Client: My target is a DUF4840 domain-containing protein from Chitinophagaceae, possibly just one domain of it.

Target sequence: MKKIILMCSVAMVALTAGCKKVKDLADISVDIPYTQQVTVPPVDGYTFGFPLPAGGVNLPFPAFAVPTNSKSYLDQYHTTSAKVRKVDLKGLTIQLTAPASQNFDFLDTVQLFIAAPSQPEVLVAYGYNIPKSQTIFVMTTNSDVNLKDYFLQDTMYFRTNMHVNAVPAPGAQMNIKSVFNLVANPLY

My starting nanobody: QVQLVEYGGGSVQAGGYLRLSCVASGSISGILVMGWYRQAPGKERELVASIWSSGYRYYADSVKGRFTISRDNAKNTVYLQMNSLKPEDTAVYYCAALQLSPGLTLYWGQGTQVTVSS

A model of the two together, with the target as the first chain:
């Protein structure tokens, strides 16, 4: 990795009125991928036990912990938490991996929330028009949310809220693939 | 764990009424739906009525217009008002609840006898 300090030294001859914009030119932007494998928990010998309402049902699943490894990423990119300006969720994809017959026909809407120990829960991704007969779904991300203070914790908590029109197969497996974009600046 | 306890069973003459209650206790957070099943001797257990946390209600065709399910959230109690009872309504009535935490778990009460004599 090239040292940003050397590049900033050359660029910082600029006018004082534009100094903040010249600093922004030294930004480092990196994509940090995560994959979480999720299995639909079994029901005790029965699928629901009740017929679904005609309009479907909302399933507010409990949160699960995701280690950030943020210190390792900061060390890898030669930066510190104080120099991180922004973290946003660049992309989130849900892929059904088992059984082969399961697709997203059961799913009407999905929302994904992120929390951290000292940070309130925030909506970061959603899907309101889920394509039928698909096993891969790319969620719409909320790019207006800066997740810096979430990412810099040791643990984030992911929580999904799903509206379903049918019960998915017990033991269905899916991957949740997220990509976080981190922007750091050694001059700040 | 969720525990379900039924109350209000008994014997009545045809055309009479009964009100069943089911009290949920224990770790009751995340209950999505509660309802009533019944099982007559020699018959399969059947769903009678249910009430979802959304307020959506379901009734079996055999009880529509005669039975009403309701919920008191402050008491964690679900009621089944059974009007215009028929001998065909004679069964053991079981409370059931479905909880989302962390998976989906279906809980059963021990049942209460309802007997409707002609």
């Amino acid at each position: 990795m090239k040292k940003i300090i050397l590049m900033c030294s050359v660029a910082m001859v600029a006018l004082t009125a534009g100094c903040k914009k010249v600093k922004d030119l030294a930004d480092i932007s990196v994509d940090i991928p995560y994959t979480q494998q999720v299995t639909v928990p079994p029901v005790d010998g029965y699928t629901f036990g009740f017929p679904l309402p005609a309009g479907g049902v909302n399933l507010p699943f409990p949160a699960f912990a995701v280690p950030t490894n943020s210190k390792s990423y900061l060390d890898q990119y030669h930066t510190t938490s104080a120099k991180v300006r922004k973290v946003d969720l660049k992309g989130l994809t849900i892929q059904l991996t088992a059984p082969a017959s399961q697709n997203f026909d059961f799913l009407d809407t999905v929302q994904l929330f992120i929390a951290a120990p000292s940070q309130p829960e925030v909506l970061v991704a959603y899907g309101y028009n889920i394509p039928k007969s698909q096993t891969i779904f790319v969620m719409t991300t909320n790019s207006d949310v800066n997740l810096k203070d979430y990412f810099l914790q040791d643990t984030m908590y992911f929580r999904t809220n799903m509206h379903v029109n049918a019960v998915p197969a017990p033991g269905a497996q899916m991957n949740i693939k997220s990509v976080f974009n981190l922007v750091a600046n050694p001059l700040y | 764990q969720v525990q379900l306890v039924e109350y209000g069973g008994g014997s009545v003459q045809a055309g009479g009424y009964l009100r069943l209650s089911c009290v949920a206790s224990g770790s009751i957070s995340g209950i999505l739906v509660m309802g009533w099943y019944r099982q007559a001797p020699g018959k399969e257990r059947e769903l009678v009525a249910s009430i979802w946390s959304s307020g959506y209600r379901y009734y079996a065709d055999s009880v529509k217009g005669r039975f009403t399910i309701s919920r008191d959230n402050a008491k964690n109690t679900v009621y089944l008002q059974m009007n215009s009872l028929k001998p065909e309504d004679t069964a053991v009535y079981y409370c059931a609840a479905l909880q989302l935490s962390p998976g989906l778990t279906l809980y059963w009460g021990q049942g209460t006898q309802v007997t409707v004599s002609s």

What is the site like?

Consultant: It is a largely hydrophobic stretch of loops and strands, rich in phenylalanine and proline. The nanobody's CDR1, CDR2 and framework gather around target Phe48 to Pro53, while CDR3 also reaches Leu59 to Phe61. Numbering is sequential along each chain, not an antibody scheme. All structures and outcomes here are computed, and none is confirmed by experiment. Each round is compared with the baseline, the best design so far.

Client: What does Pro102→Tyr in CDR3 do?

Consultant: Computed binding goes up, and this becomes the baseline. The proline only grazes target Pro41 and Pro62. Tyrosine packs against Pro62 and Phe64 and hydrogen-bonds to the Ala63 backbone, so its longer side chain seems to reach hydrophobic surface that was going unused.

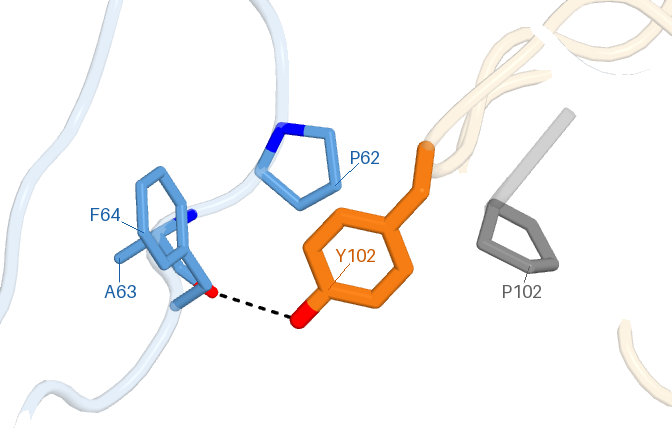
Pro102→Tyr beside target Pro62, Ala63 and Phe64, with the old side chain gray, the new one orange and target residues blue. The close-ups each come from a single predicted structure, whose polar contacts are dashed; the discussion ignores those that don't recur across predictions.

Client: And Trp52→Val in CDR2 with Ser101→Trp in CDR3?

Consultant: The design is far less likely to bind, by the model, and has no reliable pose. Trp52 covers target Leu52, Pro53 and Val57, which valine is probably too small to span. Ser101 only brushes Phe61 and Pro62, but a tryptophan there could also do harm.

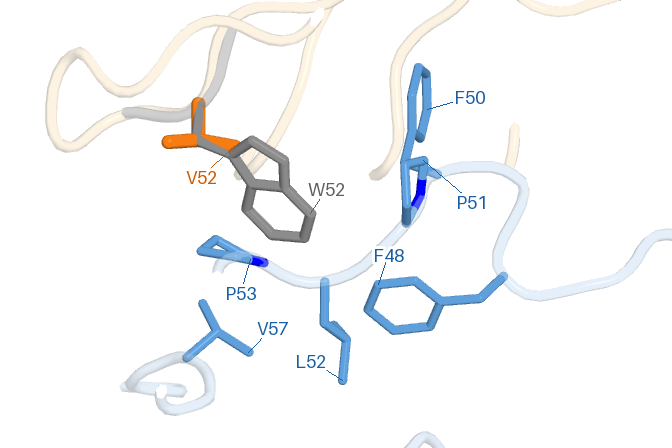
Trp52→Val laid onto the baseline pose, with target Phe48, Phe50 to Pro53 and Val57.

Client: What about Leu100→Ala alone, in CDR3?

Consultant: Computed binding goes down. Leucine rests against target Leu59, Pro60 and Phe61, whereas alanine just skims Pro60. Binder Tyr102 also loses its hydrogen bond to Ala63, suggesting that the leucine both fills a hydrophobic patch and steadies its loop.

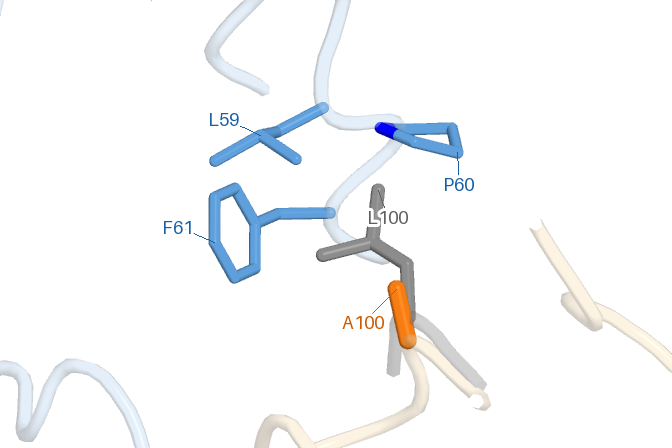
Leu100→Ala against target Leu59, Pro60 and Phe61.

Client: Next door, Ser101→Thr?

Consultant: Computed binding holds level, so serine stays. Both residues make only glancing contact with target Phe61 and Pro62, and the extra methyl group apparently finds nothing to grip.

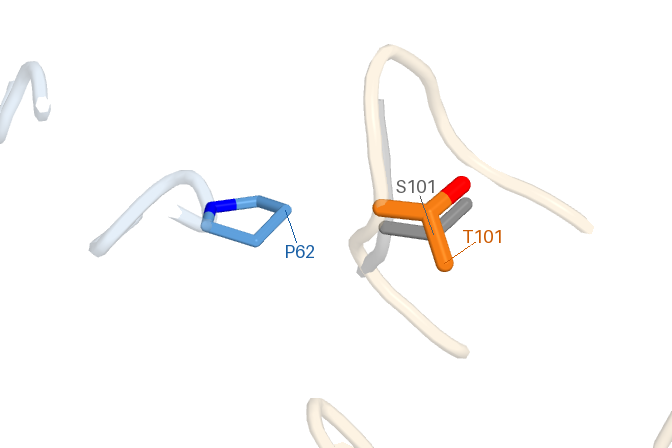
Ser101→Thr near target Pro62.

Client: Suppose we combine Met34→Arg in CDR1, Ser53→Asp and Tyr56→Ser in CDR2, and Gly103→Pro in CDR3.

Consultant: This is more likely to bind, by the model, and all four enter the baseline. Pro103 packs against target Pro41, which glycine hardly reaches, and may stiffen the loop. Ser56 keeps tyrosine's contact with Pro53, position 34 still only grazes Phe50, and position 53 still has no steady partner.

Elsewhere, binder Trp52 gains a hydrogen bond to the target's Pro51 backbone. Binder Tyr102 adds packing on Phe61 and switches its backbone bond from Ala63 to Pro62. No single replacement can take the credit.

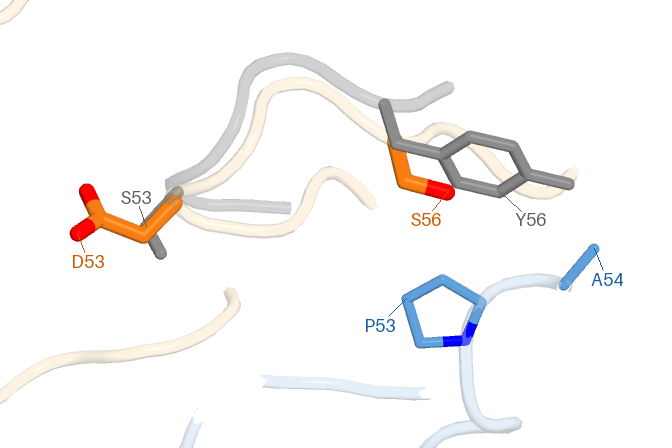
Tyr56→Ser and Ser53→Asp near target Pro53 and Ala54.

Client: How about Arg34→Val and Gly35→Val in CDR1, with Ser50→Phe and Trp52→Val in CDR2?

Consultant: Computed binding goes down sharply, and no dependable pose emerges. In the baseline, binder positions 34 and 35 lightly touch target Phe50 and Ser50 packs against it, so added bulk at 35 and 50 may crowd that ring. Trp52's broad face and bonding NH are removed too, leaving several possible causes.

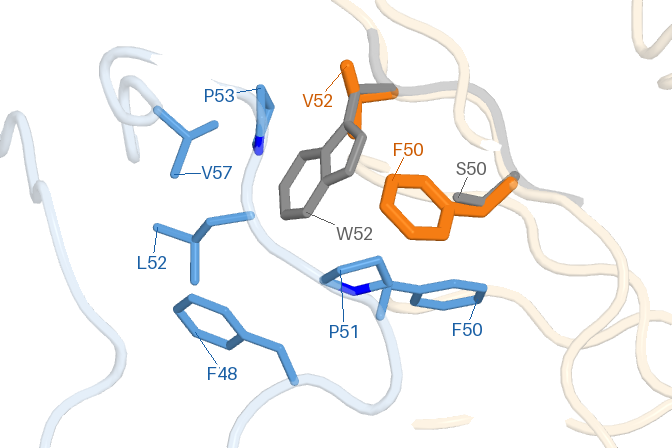
Trp52→Val and Ser50→Phe laid onto the baseline pose, with target Phe48, Phe50 to Pro53 and Val57.

Client: What happens with Ser50→Leu and Leu100→Val?

Consultant: By the model, the nanobody is less likely to bind. The shorter Val100 keeps target Leu59 and Phe61 but misses Pro60. Leu50 still meets target Phe50, and binder Trp52 joins it. However, framework Tyr37 loses its hydrogen bond to the target's Gly49 backbone, and framework Leu47 leaves Phe50 and Pro51. The larger residue at 50 may be pushing that target loop away.

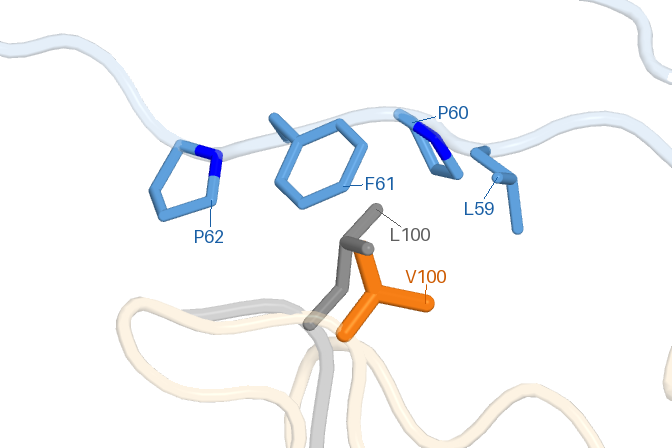
Leu100→Val beside target Leu59 to Pro62.

Client: And two in CDR3, Leu98→Tyr and Tyr102→Phe?

Consultant: Computed binding goes down. Leu98 touches both target Phe48 and Phe50, while tyrosine keeps only Phe50. Phe102 retains Phe61 and Pro62 but loses Phe64 and, lacking a hydroxyl, the hydrogen bond. Binder Pro103 also leaves Pro41, although Tyr37 gains Phe50. Thinner packing could explain the drop, so the missing hydroxyl need not be the cause.

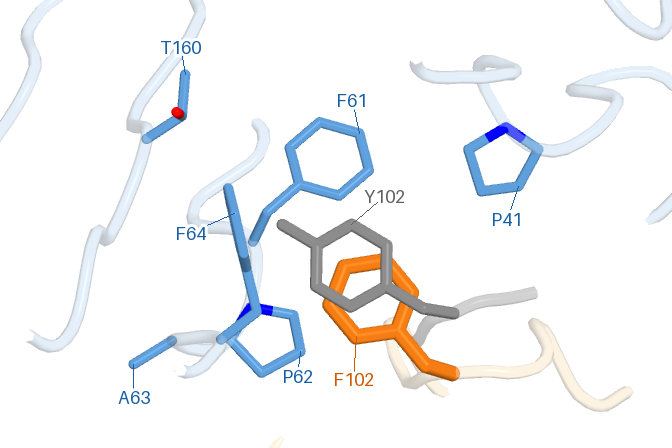
Tyr102→Phe among target Pro41, Phe61 to Phe64 and Thr160.

Client: What about Arg34→Ser with Tyr102→Leu?

Consultant: Computed binding is essentially unchanged, and the baseline stands. Serine grazes target Phe50 as arginine does. Leu102 forms no hydrogen bond but still covers Phe61, Pro62 and Phe64, suggesting that hydrophobic coverage matters more here than the bond or an aromatic ring.

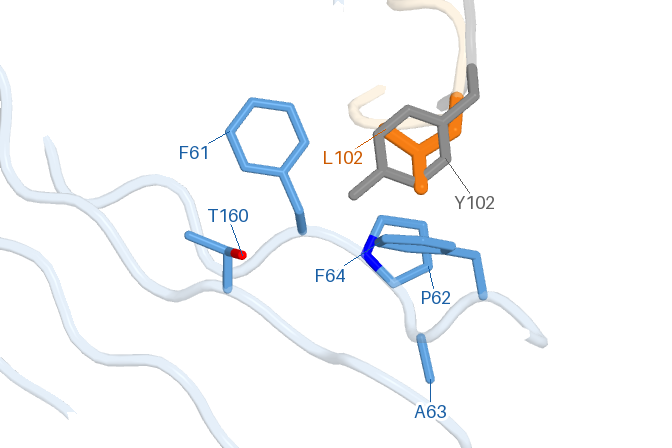
Tyr102→Leu with target Phe61 to Phe64 and Thr160.

Client: Then Val33→Pro in CDR1 with Leu100→Tyr?

Consultant: The pair makes the design less likely to bind, by the model. Proline keeps valine's contact with target Phe50. Tyr100 holds Leu59 and hydrogen-bonds to the target's Tyr46 backbone, but gives up Pro60 and Phe61. Binder Tyr102 loses Phe61, Phe64 and its hydrogen bond. New packing by binder Tyr37 on Phe50 and Leu106 on Phe48 apparently cannot offset that weaker CDR3 grip.

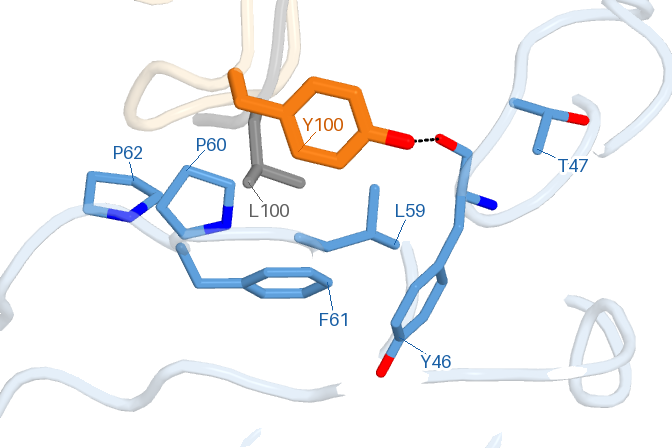
Leu100→Tyr with target Tyr46, Thr47 and Leu59 to Pro62.

Client: How do Leu32→Tyr in CDR1 and Ser50→Tyr fare?

Consultant: Computed binding goes down a long way. Leu32 only skims target Asn58 to Pro60, whereas Tyr32 packs on Pro60. Tyr50 keeps target Phe50 and adds packing and a backbone hydrogen bond at Pro51, and binder Tyr102 reaches Val38. These apparent gains do not explain the result.

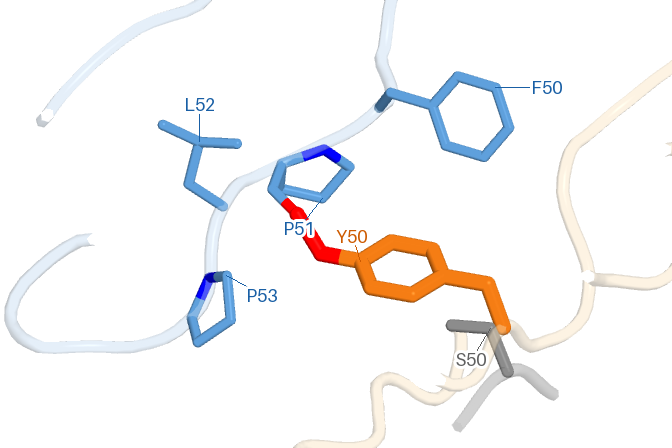
Ser50→Tyr beside target Phe50 to Pro53.

Client: And Ser50→Gly with Tyr102→Arg?

Consultant: By the model, this is much less likely to bind. Glycine almost loses touch with target Phe50. Arg102 keeps Pro62 and Phe64 but drops Phe61 and the hydrogen bond, and its charge probably suits this nonpolar patch poorly. Binder Tyr37 and Trp52 gain Phe50 and Leu32 gains Leu59, but Tyr37 loses its bond to Gly49, Leu47 leaves Pro51 and Leu98 leaves Phe50. Either replacement could be responsible.

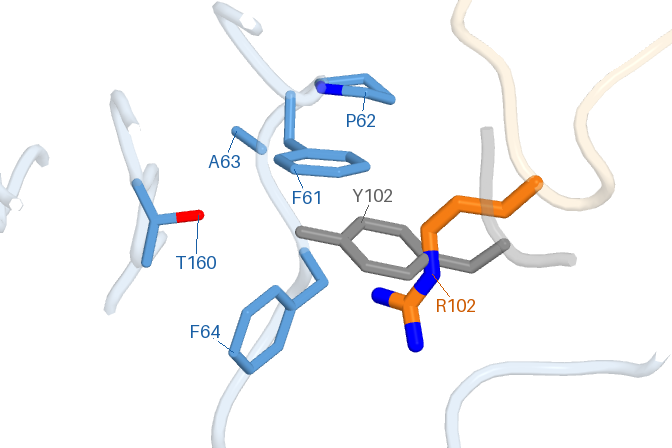
Tyr102→Arg with target Phe61 to Phe64 and Thr160.

Client: What do Ser101→Asn and Leu104→Asp do in CDR3?

Consultant: Computed binding goes down steeply, and the pose shifts. Asn101 loses serine's light touch on target Pro62. Position 104 trades packing on Phe48 for packing and a hydrogen bond with Thr47. Binder Leu100 lets go of Pro60 and Phe61, and Trp52 loses its bond to Pro51, despite fresh contacts with target Phe50 and Val57. A carboxylate is costly to bury among hydrophobic residues, which may drive the shift.

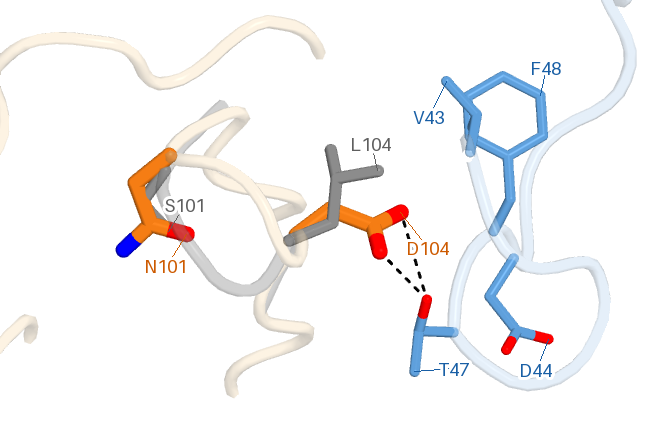
Leu104→Asp and Ser101→Asn, with the old binder laid onto the new pose, near target Val43, Asp44, Thr47 and Phe48.

Client: What about Arg57→Ile in CDR2?

Consultant: Computed binding stays about the same, so arginine remains. Neither side chain has a steady target contact, which presumably explains why losing the charge matters so little.

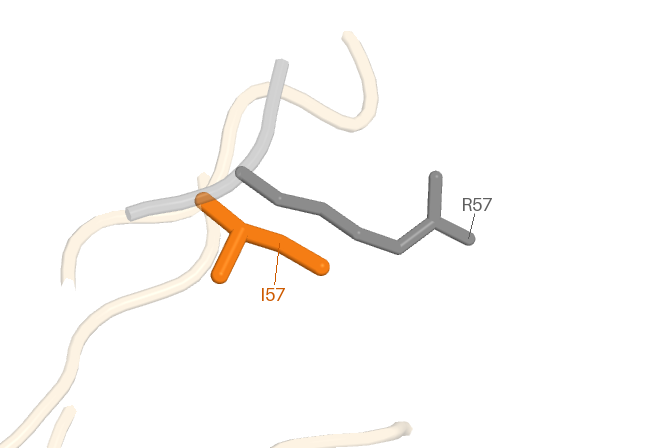
Arg57→Ile, with no target residue close enough to draw.

Client: Suppose we make Leu32→Phe, plus Leu100→Ser, Tyr102→Arg and Leu106→Val in CDR3.

Consultant: The result is far less likely to bind, by the model, with no trustworthy pose. Leu32 is peripheral, but Leu100 and Tyr102 together cover target Leu59 to Pro62 and Phe64, and Leu106 meets Val43 and Phe50. Making those three polar, charged or shorter plausibly removes too much hydrophobic contact.

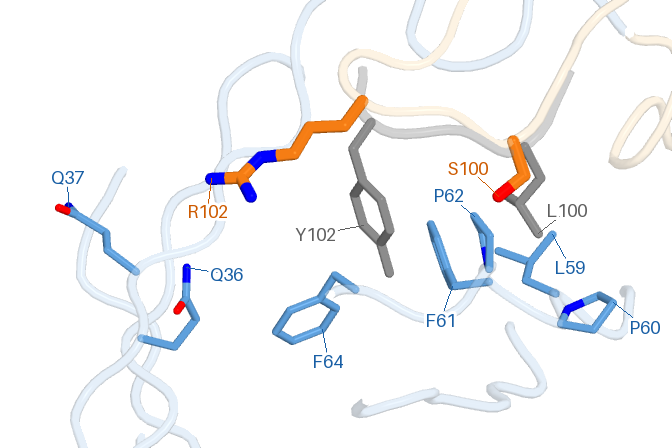
Tyr102→Arg and Leu100→Ser laid onto the baseline pose, with target Gln36, Gln37, Leu59 to Pro62 and Phe64.

Client: And Leu32→Ile with Leu104→Ile?

Consultant: Computed binding goes up, and both join the baseline. Position 32 stays marginal, now brushing only target Leu59. Position 104 moves from Phe48 to Val43 and Phe61. Isoleucine is similarly hydrophobic but branches nearer the backbone, a shape that may fit better there, though neither replacement is tested alone.

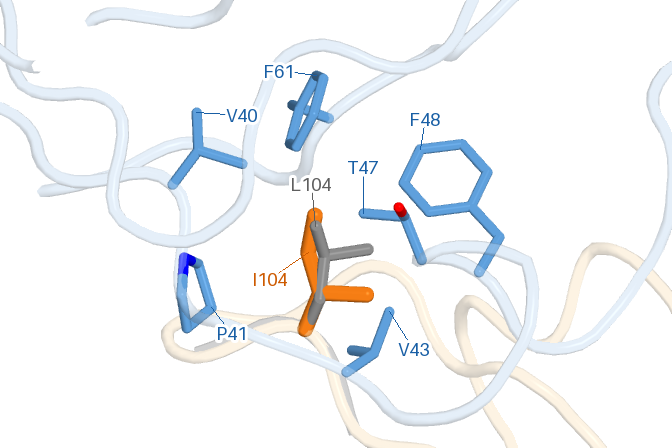
Leu104→Ile among target Val40, Pro41, Val43, Thr47, Phe48 and Phe61.

Client: What about Trp52→Met, with Ala97→Trp, Leu98→Phe and Tyr102→Val in CDR3?

Consultant: Computed binding goes down heavily, and the pose becomes uncertain. Methionine lacks the ring and NH that Trp52 presents to target Pro51 to Pro53 and Val57. Ala97 grazes Phe50 and Leu98 contacts Phe48 and Phe50, so large rings may crowd them. Valine may be too short to span Phe61, Pro62 and Phe64. These effects cannot be separated.

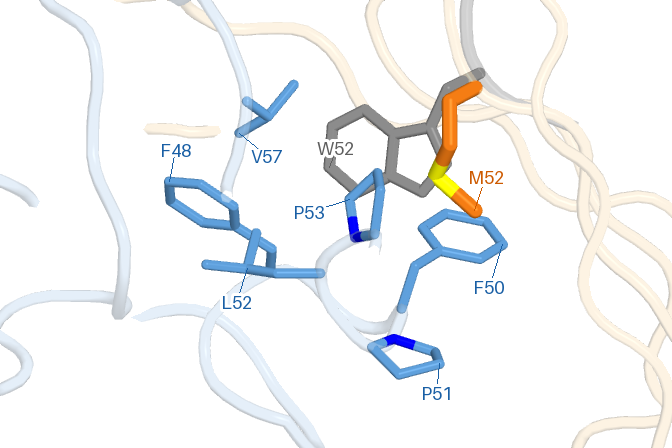
Trp52→Met laid onto the baseline pose, with target Phe48, Phe50 to Pro53 and Val57.

Client: Which design comes out best overall?

Consultant: The one carrying Leu32→Ile, Met34→Arg, Ser53→Asp, Tyr56→Ser, Pro102→Tyr, Gly103→Pro and Leu104→Ile. By the model, it is far more likely to bind than the start, and its predicted interface is confident.

Its sequence: QVQLVEYGGGSVQAGGYLRLSCVASGSISGIIVRGWYRQAPGKERELVASIWDSGSRYYADSVKGRFTISRDNAKNTVYLQMNSLKPEDTAVYYCAALQLSYPITLYWGQGTQVTVSS

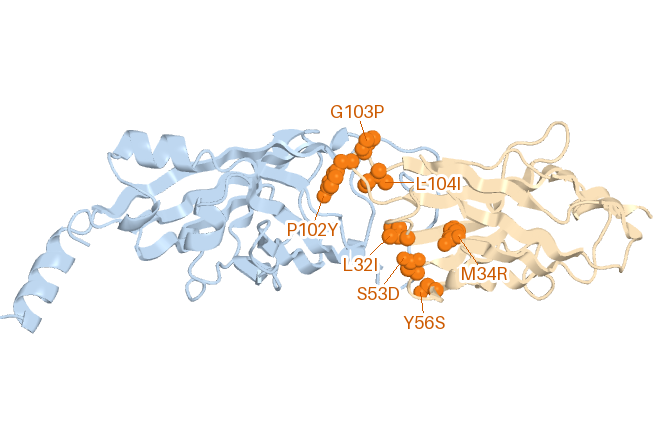
The whole final complex, with the target pale blue, the binder pale orange and side chains differing from the start as orange spheres.

Client: So what does this target want from a binder?

Consultant: The predictions favor closely fitted hydrophobic side chains. In CDR3, that means leucine at 100 against target Leu59 to Phe61, and tyrosine, or apparently leucine, at 102 across Phe61, Pro62 and Phe64. Binder Pro103 and Ile104 extend the contact to Pro41 and Val43, though each arrives with other replacements.

Around target Phe50, they favor keeping binder Val33, Leu47, Leu98, Leu106 and the small Ser50, with Tyr37 bonding to the Gly49 backbone. Binder Trp52 appears to anchor Pro51 to Pro53 and Val57, since every variant without it loses a reliable pose, although all carry other changes. Binder positions 34 and 57 look tolerant, and 101 accepts threonine.

The predictions argue against shrinking Leu100 and, less directly, against resizing Ser50, putting large rings at 98 or 100, or placing charge at 102 or 104. An extra hydrogen bond is not expected to repay lost hydrophobic packing.